The target is a secretion system C-terminal sorting domain-containing protein from Bernardetia, and the sequence shown may be one domain of it. The binder is a nanobody of 124 residues. Every structure, contact and effect on binding described here is inferred by computation; none has been observed in an experiment.

Target sequence: MNISKLIFALIFTLGFTFNSFATNVNTIKDVNEFTTTFSTKINNQATANIQNNQGTVIVTLTNEQGNILQERTITSENIKYTISLESLPKGTYFLQVRGEEKSSYETYYVN

Starting nanobody sequence: QVQLQQSGGGLVQAGGSLRLSCAASGRTDSILSAGWFRQAPGKEREFVGGIIIVTSYTTYADSVRGRFTISRDDAKATVYLQMNSLKPEDTAVYYCATSDAFITLSSPELYEIWGQGTQVTVSS

The predicted pose of the binder on its target:
Amino acid sequence: MNISKLIFALIFTLGFTFNSFATNVNTIKDVNEFTTTFSTKINNQATANIQNNQGTVIVTLTNEQGNILQERTITSENIKYTISLESLPKGTYFLQVRGEEKSSYETYYVN
Amino acid sequence: QVQLQQSGGGLVQAGGSLRLSCAASGRTDSILSAGWFRQAPGKEREFVGGIIIVTSYTTYADSVRGRFTISRDDAKATVYLQMNSLKPEDTAVYYCATSDAFITLSSPELYEIWGQGTQVTVSS
């Protein structure tokens, strides 16, 4: 929630600051090269399959108004994170996987 | 990275209208949420309105609902604040902000990138 957003904001800020000091040395900052694939909706479930995670990734489920319904911090290298949509009101929902340098999301419709 | 450039402020008589612009550059395809905030001298920054880009869902502070409208132009990567029926109490520096996440739009601490601010002055 708020603490998780603050942690990501600090990480992104520090990353930008440190990048300005890298000159003339081919120093490559370690980048978390995780990948995410999303399921289609099956049995009213949504799944984010996270692979090759080398750092901290945050998974959120939000409604179309931006309300966070679930939030989970993931440090596992590989995980299938599954969320039930069964009891949610009809509407549009976003499952987002967000790391320091990249994120992706998938849209789910509950009828 | 995303950078925001604001324009469109100025001086206007009560009852008048202004449109503020917030033009994004850089990795603009990463922007999922945008908000407008304002701060009058000696007061804390307050939420004005916000938008979830993908759905165009908007929400507004009660003090501006019905008078202010948020819209966007995706080709220009720009978010607008149309301000109608302006009142002297709308006088403030207005800021736009964005996030690459789906967030609670009224919570300023959740936005990562902020515009430079533009002054709006509404005279009696």

Numbering runs sequentially along each chain. A mutation such as Y57W turns tyrosine 57 of the nanobody into tryptophan, and each mutant is compared with the parent, the best design so far.

The starting nanobody sits on a patch of target strands carrying Thr62, Phe94, Gln96, Arg98 and Tyr105, with loop residues such as Glu64 and Gln65 beside it. All three of its CDR loops take part. From CDR1, Leu32 packs against target Tyr105. From CDR2, Ile52 and Tyr57 lie against target Gln65, while Val54 and Thr55 cover target Phe94. CDR3 does the most. Its Phe102 packs among target Thr62, Phe94 and Tyr105 and also forms a backbone hydrogen bond to target Gln96. Next to it, Ala101 rests on target Arg98, and Asp100 and Glu112 both form salt bridges with that same arginine. Asp100 adds a backbone hydrogen bond to target Gln96. The patch is therefore part greasy and aromatic, part positively charged.

## T55D + Y57W

Both mutations fall in CDR2. In the parent, Thr55 packs on target Phe94 and Tyr57 packs on target Gln65. The double mutant ranks worse, so the parent stays as it is. The model no longer settles on a trustworthy placement for either new side chain. Asp55 would bring a negative charge to an aromatic ring, which is a plausible cost, but Trp57 changes at the same time and the two effects cannot be separated.

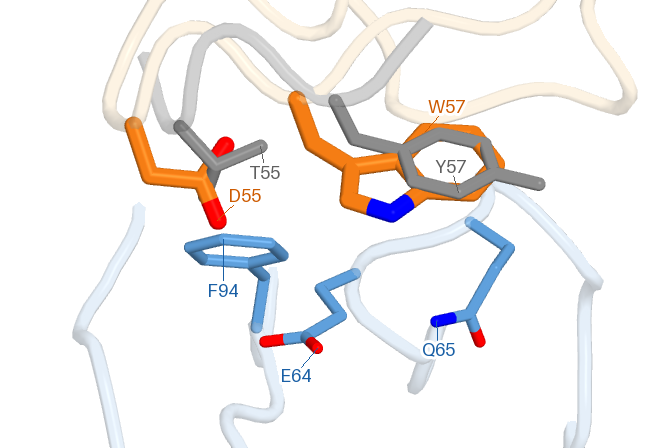
Y57W and T55D near target Glu64, Gln65 and Phe94, with the old side chains in gray, the new ones in orange and the target residues in blue. Dashes in these pictures mark polar contacts in a single prediction; a bond that most other predictions lack is treated as absent in the text.

## L110N

Leu110 lies late in CDR3 and has no steady contact with the target. The mutation swaps its nonpolar side chain for a polar amide of similar size. The modelled interface deteriorates, and the parent is kept. No dependable pose emerges for Asn110. Since Leu110 was not holding the target, lost contacts do not explain the result; the change in polarity may matter to the loop itself, though that is only an inference.

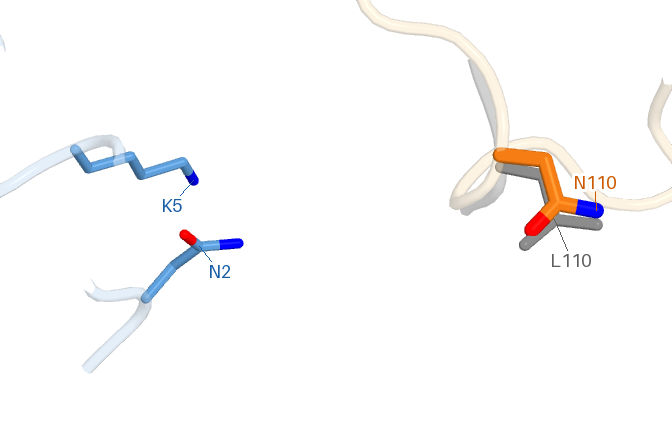
L110N, with target Asn2 and Lys5 drawn.

## L110W

The same position now receives a large aromatic residue. Leu110 is still the parent residue, again without a steady partner on the target. This mutant ranks about level with the parent, which is not replaced. Trp110 does find something to touch, packing on target Asn2 and Ile68, yet the added contacts bring no predicted gain. Set beside L110N, the result suggests that this position tolerates a nonpolar side chain, even a much larger one, better than a polar one.

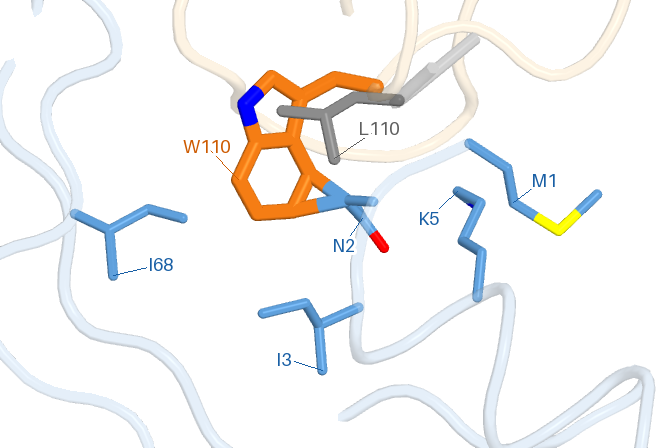
L110W, with target Met1, Asn2, Ile3, Lys5 and Ile68 drawn.

## Y57F + F102N

Here one mutation is in CDR2 and the other in CDR3. Tyr57 packs on target Gln65. Phe102 sits among target Thr62, Phe94 and Tyr105, and its backbone hydrogen-bonds to target Gln96. With both changed, the modelled interaction gets weaker, and the parent carries on unchanged. Neither Phe57 nor Asn102 is placed with confidence. A likely contributor is the loss of a large aromatic side chain at 102, where a small polar amide suits the target's two aromatic rings poorly, but Y57F may share the blame.

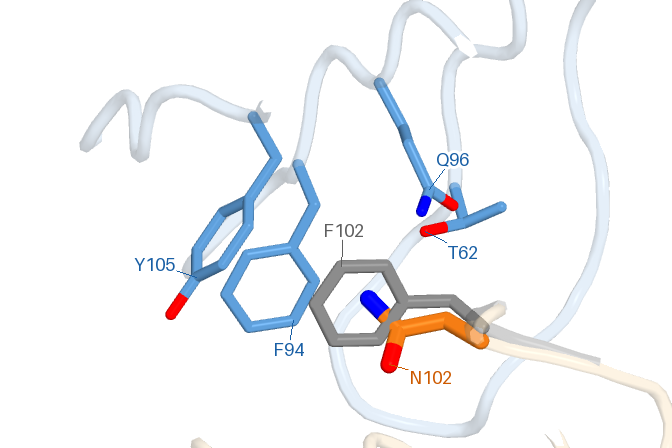
F102N laid onto the earlier design's pose, with target Thr62, Phe94, Gln96 and Tyr105 drawn.

## D100N + L110I

Asp100 has two roles in the parent: a salt bridge with target Arg98 and a backbone hydrogen bond to target Gln96. Leu110 has no steady target contact. The pair replaces the acid with its neutral amide and the leucine with its isomer. This mutant ranks worse and is not carried forward. The contacts around both positions become uncertain in the model. Removing the negative charge opposite target Arg98 is the simplest candidate cause, though L110I has not been tested apart from it.

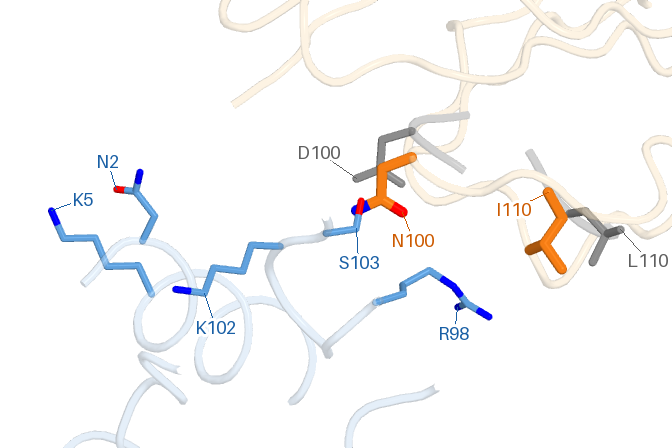
D100N and L110I, with target Asn2, Lys5, Arg98, Lys102 and Ser103 drawn.

## F102H + E109Y

Phe102 is again the residue packed among target Thr62, Phe94 and Tyr105, with its backbone bonded to target Gln96. Glu109, further along CDR3, makes no steady contact. The mutations put histidine at 102 and tyrosine at 109. The modelled interface deteriorates, and the parent keeps its place. Neither new residue has a reliable pose. Histidine is aromatic but smaller and more polar than phenylalanine, which may make it a poorer partner for this greasy surface; the contribution of E109Y remains unknown.

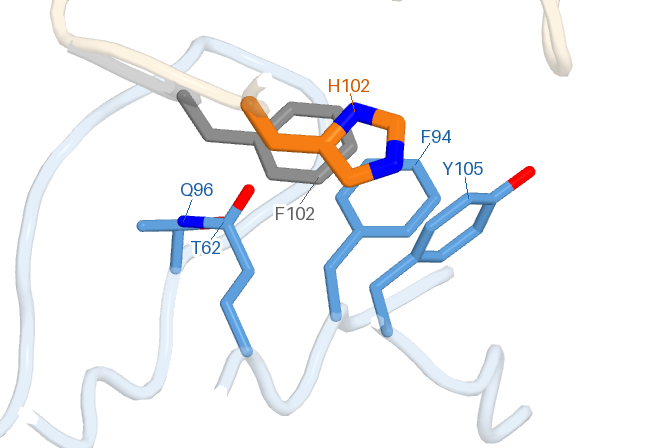
F102H, with target Thr62, Phe94, Gln96 and Tyr105 drawn.

## A101G + E109N

In the parent, Ala101 packs on target Arg98, whereas Glu109 has no steady partner. One mutation strips away the small methyl group at 101; the other removes a negative charge at 109. The double mutant ranks better and becomes the new parent, carrying Gly101 and Asn109. Curiously, the visible contacts shrink: Gly101 only grazes target Gln96 and Arg98, and Asn109 still touches nothing steadily. The contacts therefore do not account for the gain, and it cannot be assigned to either mutation.

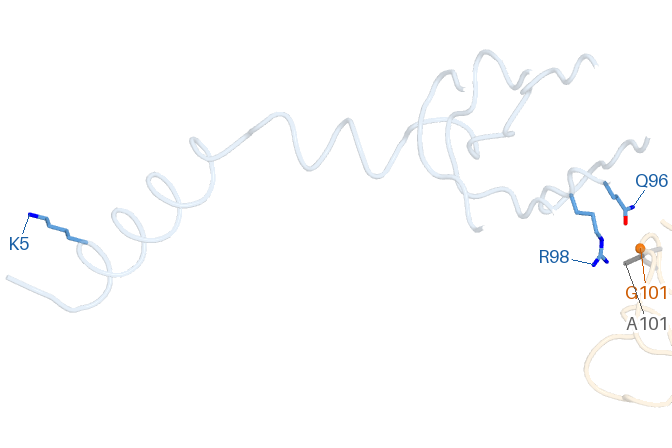
A101G, with target Lys5, Gln96 and Arg98 drawn.

## Y57H + F102I

In this parent, Tyr57 still packs on target Gln65. Phe102 packs on target Thr62, Phe94, Gln96 and Tyr105 and keeps its backbone hydrogen bond to target Gln96. The mutations bring in histidine at 57 and a branched, nonpolar isoleucine at 102. The predicted interaction becomes far weaker, so both are dropped. The model cannot place either replacement with any assurance. Ile102 is greasy, but it lacks an aromatic ring and is smaller than phenylalanine, which may be part of the problem; Y57H clouds the reading.

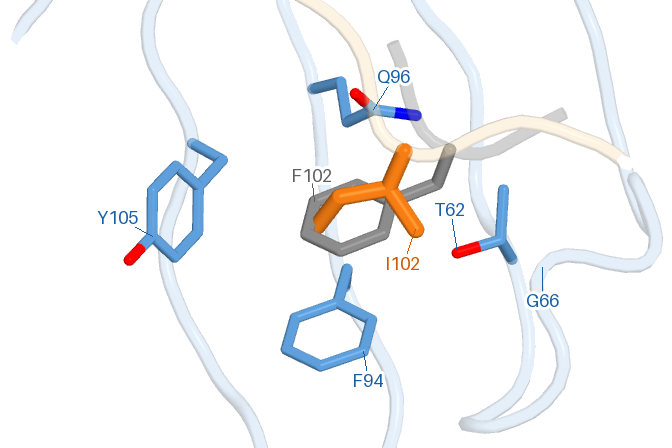
F102I, with target Thr62, Gly66, Phe94, Gln96 and Tyr105 drawn.

## G101F

This single mutation puts a bulky aromatic ring where the parent has no side chain at all. Gly101 makes only light contact with target Gln96 and Arg98. The mutant ranks far worse, and glycine stays. Phe101 has no pose the model can stand behind. As nothing else changes, the drop belongs to this substitution, and the sheer size of the new ring is a reasonable suspect.

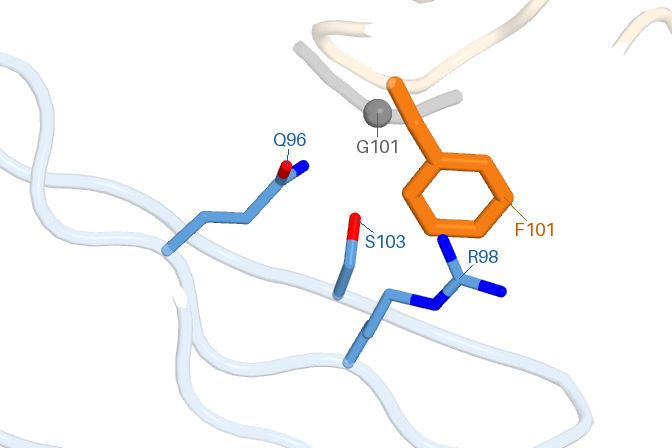
G101F, with target Gln96, Arg98 and Ser103 drawn.

## Y57K + N109E

Tyr57 packs on target Gln65, and Asn109 has no steady contact. The mutations place a positively charged lysine at 57 and return 109 to the glutamate of the starting design. The modelled interaction gets stronger, and this mutant is the new parent, with Lys57, Glu109 and the Gly101 it already had.

Lys57 now packs on target Glu64, an attractive pairing of opposite charges. Other contacts shift too. Arg27 hydrogen-bonds to the backbone of target Glu101, Ile52 reaches target Glu64, and Val54 reaches target Tyr105, while Phe102 gives up its packing on target Thr62 and its backbone bond to target Gln96. The charge match is a likely reason for the gain, but N109E came along with it.

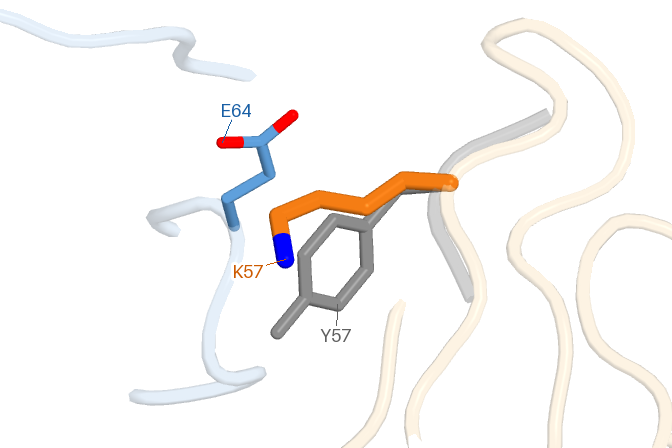
Y57K beside target Glu64, with the old binder laid onto the new pose.

## G101Q

Position 101 changes alone again, this time from glycine to a longer, uncharged polar side chain. Gly101 merely brushes target Gln96 and Arg98. The mutant ranks better and becomes the parent. Gln101 packs on target Arg98, although the salt bridge between Asp100 and that arginine disappears from the model. The gain belongs to this one substitution, and the fuller contact with target Arg98 probably outweighs the lost charge pair.

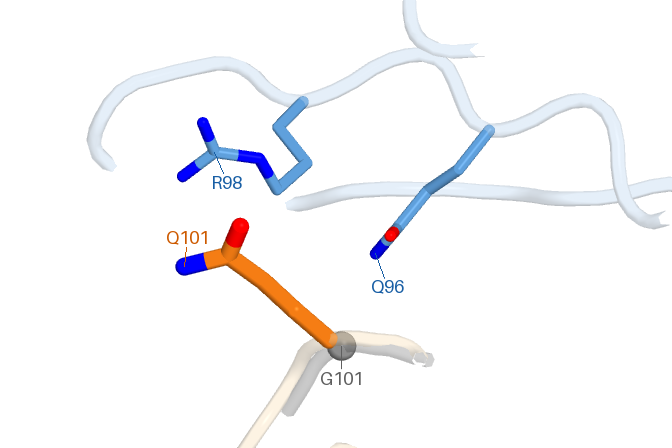
G101Q, with target Gln96 and Arg98 drawn.

## I52H + Q101Y

Ile52, in CDR2, packs on target Glu64 and Phe94; Gln101, in CDR3, packs on target Arg98. Histidine replaces the first and tyrosine the second. The modelled interface deteriorates severely, leaving the parent in place. Confidence in both contacts is gone. Tyr101 is another bulky aromatic at a position where G101F also fared badly, while His52 gives up a nonpolar side chain beside target Phe94. Either could be responsible.

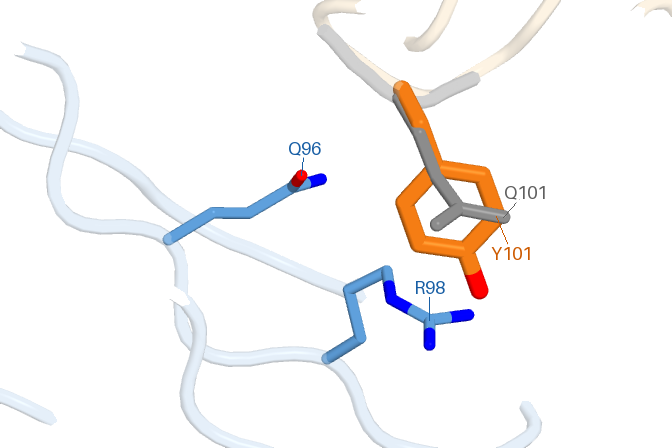
Q101Y laid onto the earlier design's pose, with target Gln96 and Arg98 drawn.

## V54T

Val54 in CDR2 packs on target Phe94 and Tyr105. Threonine has nearly the same size and shape but carries a hydroxyl where valine has a methyl. For so small a change the effect is large: the mutant ranks far worse, and valine is retained. Thr54 is not confidently placed. Because the mutation stands alone and size hardly changes, the likely culprit is the added polarity against two aromatic target residues.

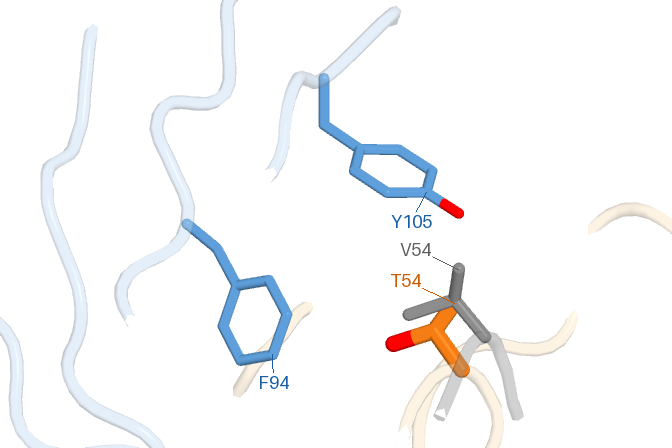
V54T, with target Phe94 and Tyr105 drawn.

## F102L + I103S

These neighbours sit at the heart of CDR3. Phe102 packs on target Thr62, Phe94 and Tyr105, and Ile103 lightly touches target Gln65 and Gly66. Leucine and serine take their places. The predicted interaction weakens greatly, and neither mutation is kept. No firm pose remains for either residue. Leu102 stays nonpolar but loses the aromatic ring, a plausible cost here, yet I103S also removes greasy bulk and could contribute.

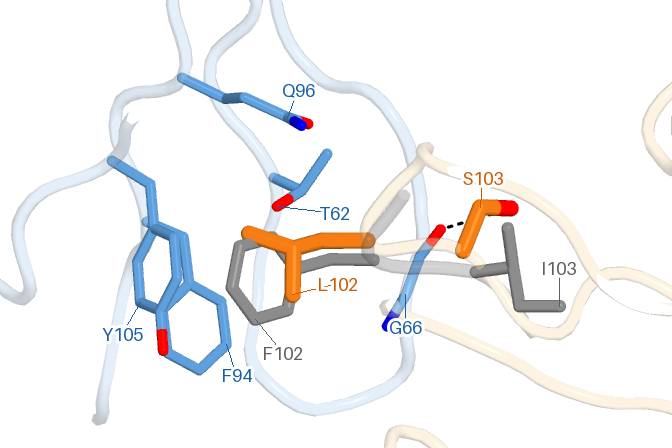
F102L and I103S, with target Thr62, Gly66, Phe94, Gln96 and Tyr105 drawn.

## R27N + T104S

Both parent residues use their side chains to hydrogen-bond to the target's backbone, Arg27 at target Glu101 and Thr104 at target Gln65. The mutations install shorter side chains at both positions. The mutant ranks about the same, and the parent stays. Asn27 has no steady contact, and Ser104 is left with only slight contact with target Gln65 and Gly66. The two hydrogen bonds thus seem to add little to the prediction, or their loss is offset in a way the contacts do not show.

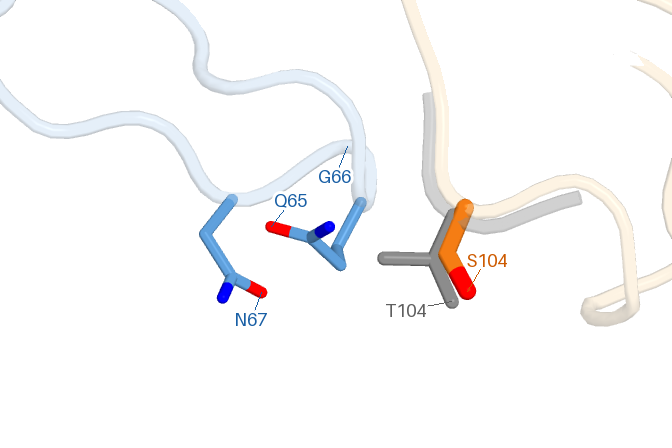
T104S, with target Gln65, Gly66 and Asn67 drawn.

## L32F + K57R

Leu32 of CDR1 packs on target Tyr105, and Lys57 of CDR2 packs on target Glu64. The first mutation adds an aromatic ring; the second keeps the positive charge on a larger head group. This mutant ranks far worse and is set aside. Neither new residue can be located reliably. Since Arg57 preserves the charge, charge alone cannot explain the fall. Added bulk at either position may be poorly accommodated, and the pair does not reveal which matters.

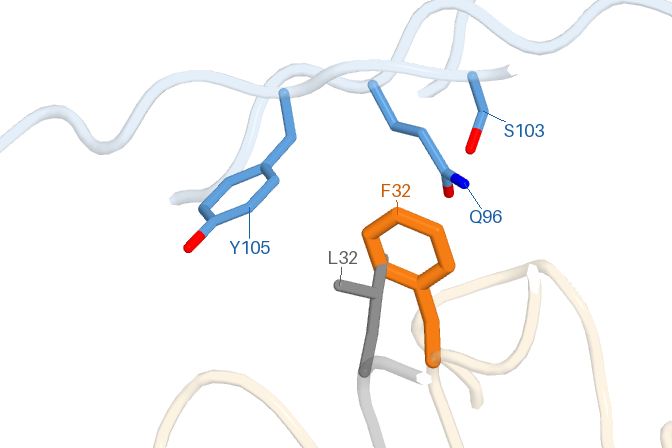
L32F, with target Gln96, Ser103 and Tyr105 drawn.

## R27F + I103V

Arg27 hydrogen-bonds to the backbone of target Glu101, while Ile103 makes light contact with target Gln65 and Gly66. Phenylalanine replaces the arginine, and the slightly smaller valine replaces the isoleucine. The modelled interface becomes much worse, so the parent is unchanged. Phe27 finds no steady partner, Val103 keeps the same light contacts, and Ile52 loses its packing on target Phe94. Losing Arg27's hydrogen bond is not a sufficient explanation, because R27N + T104S lost it without a penalty. The cause stays open.

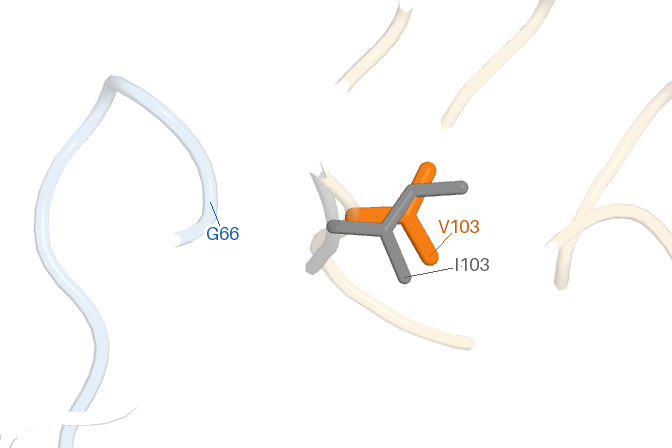
I103V, with target Gly66 drawn.

## Q101D

Gln101 packs on target Arg98. Aspartate is shorter and negatively charged, and might seem a natural partner for an arginine. Even so, the mutant ranks far worse, and glutamine remains. The model gives Asp101 no secure position. Attraction to target Arg98 evidently does not rescue it; one possible reason is repulsion from the neighbouring Asp100, which also carries a negative charge.

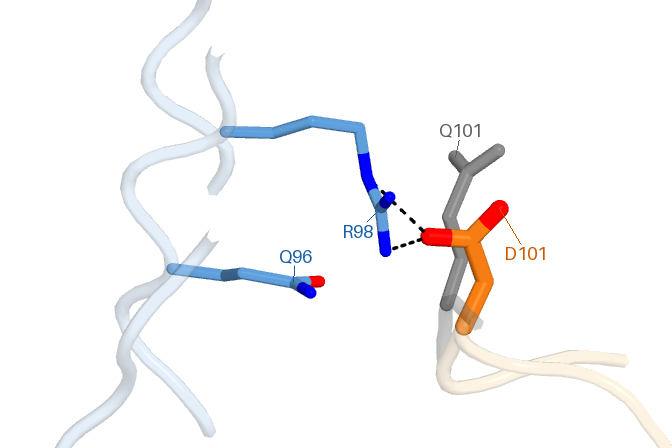
Q101D, with target Gln96 and Arg98 drawn.

## The final design

The best design is the parent that emerged from G101Q. It differs from the starting nanobody at two positions, Y57K and A101Q, with Glu109 back in its original state. It ranks far better than the start, and its modelled interface is confident.

Final nanobody sequence: QVQLQQSGGGLVQAGGSLRLSCAASGRTDSILSAGWFRQAPGKEREFVGGIIIVTSKTTYADSVRGRFTISRDDAKATVYLQMNSLKPEDTAVYYCATSDQFITLSSPELYEIWGQGTQVTVSS

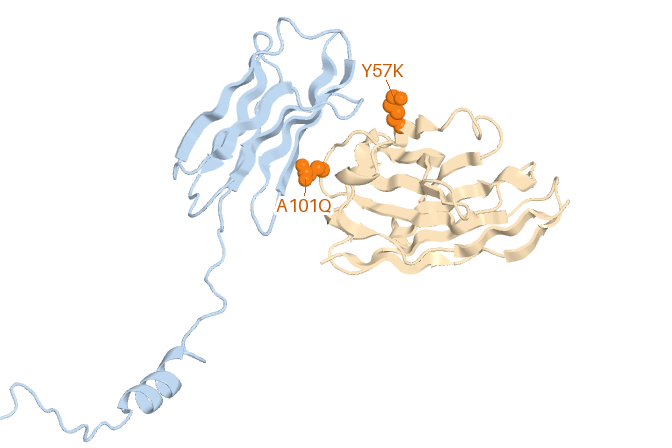
The whole final complex, with the target in pale blue, the binder in pale orange and the side chains that differ from the start as orange spheres.

## What this target wants from a binder

The predictions favor a greasy centre with polar and charged contacts around it. Phe102 is the core, packing on target Thr62, Phe94 and Tyr105. Asparagine, histidine, isoleucine and leucine all fare worse there, though each came with a second mutation. Val54 is the clearest nonpolar requirement, since threonine alone is heavily penalized. Leu32 and Ile52 are best left nonpolar and unchanged, on less certain evidence from paired mutations.

Position 101 favors a neutral, flexible polar side chain that can lie on target Arg98. Glutamine is preferred to glycine, while phenylalanine and aspartate are strongly disfavored, and tyrosine fails in a pair. At 57, lysine suits target Glu64, but its benefit was never isolated, and arginine is not shown to be a safe substitute. Asp100 is worth keeping, with the caution that its neutral replacement was tested only in company.

Residues away from the contacts still count: Leu110 tolerates tryptophan but not asparagine. The hydrogen bonds from Arg27 and Thr104 look dispensable together, although phenylalanine at 27 belongs to a pair that fares badly. Above all, the predictions advise against polarity facing target Phe94 and Tyr105, and against bulky rings or added negative charge at 101.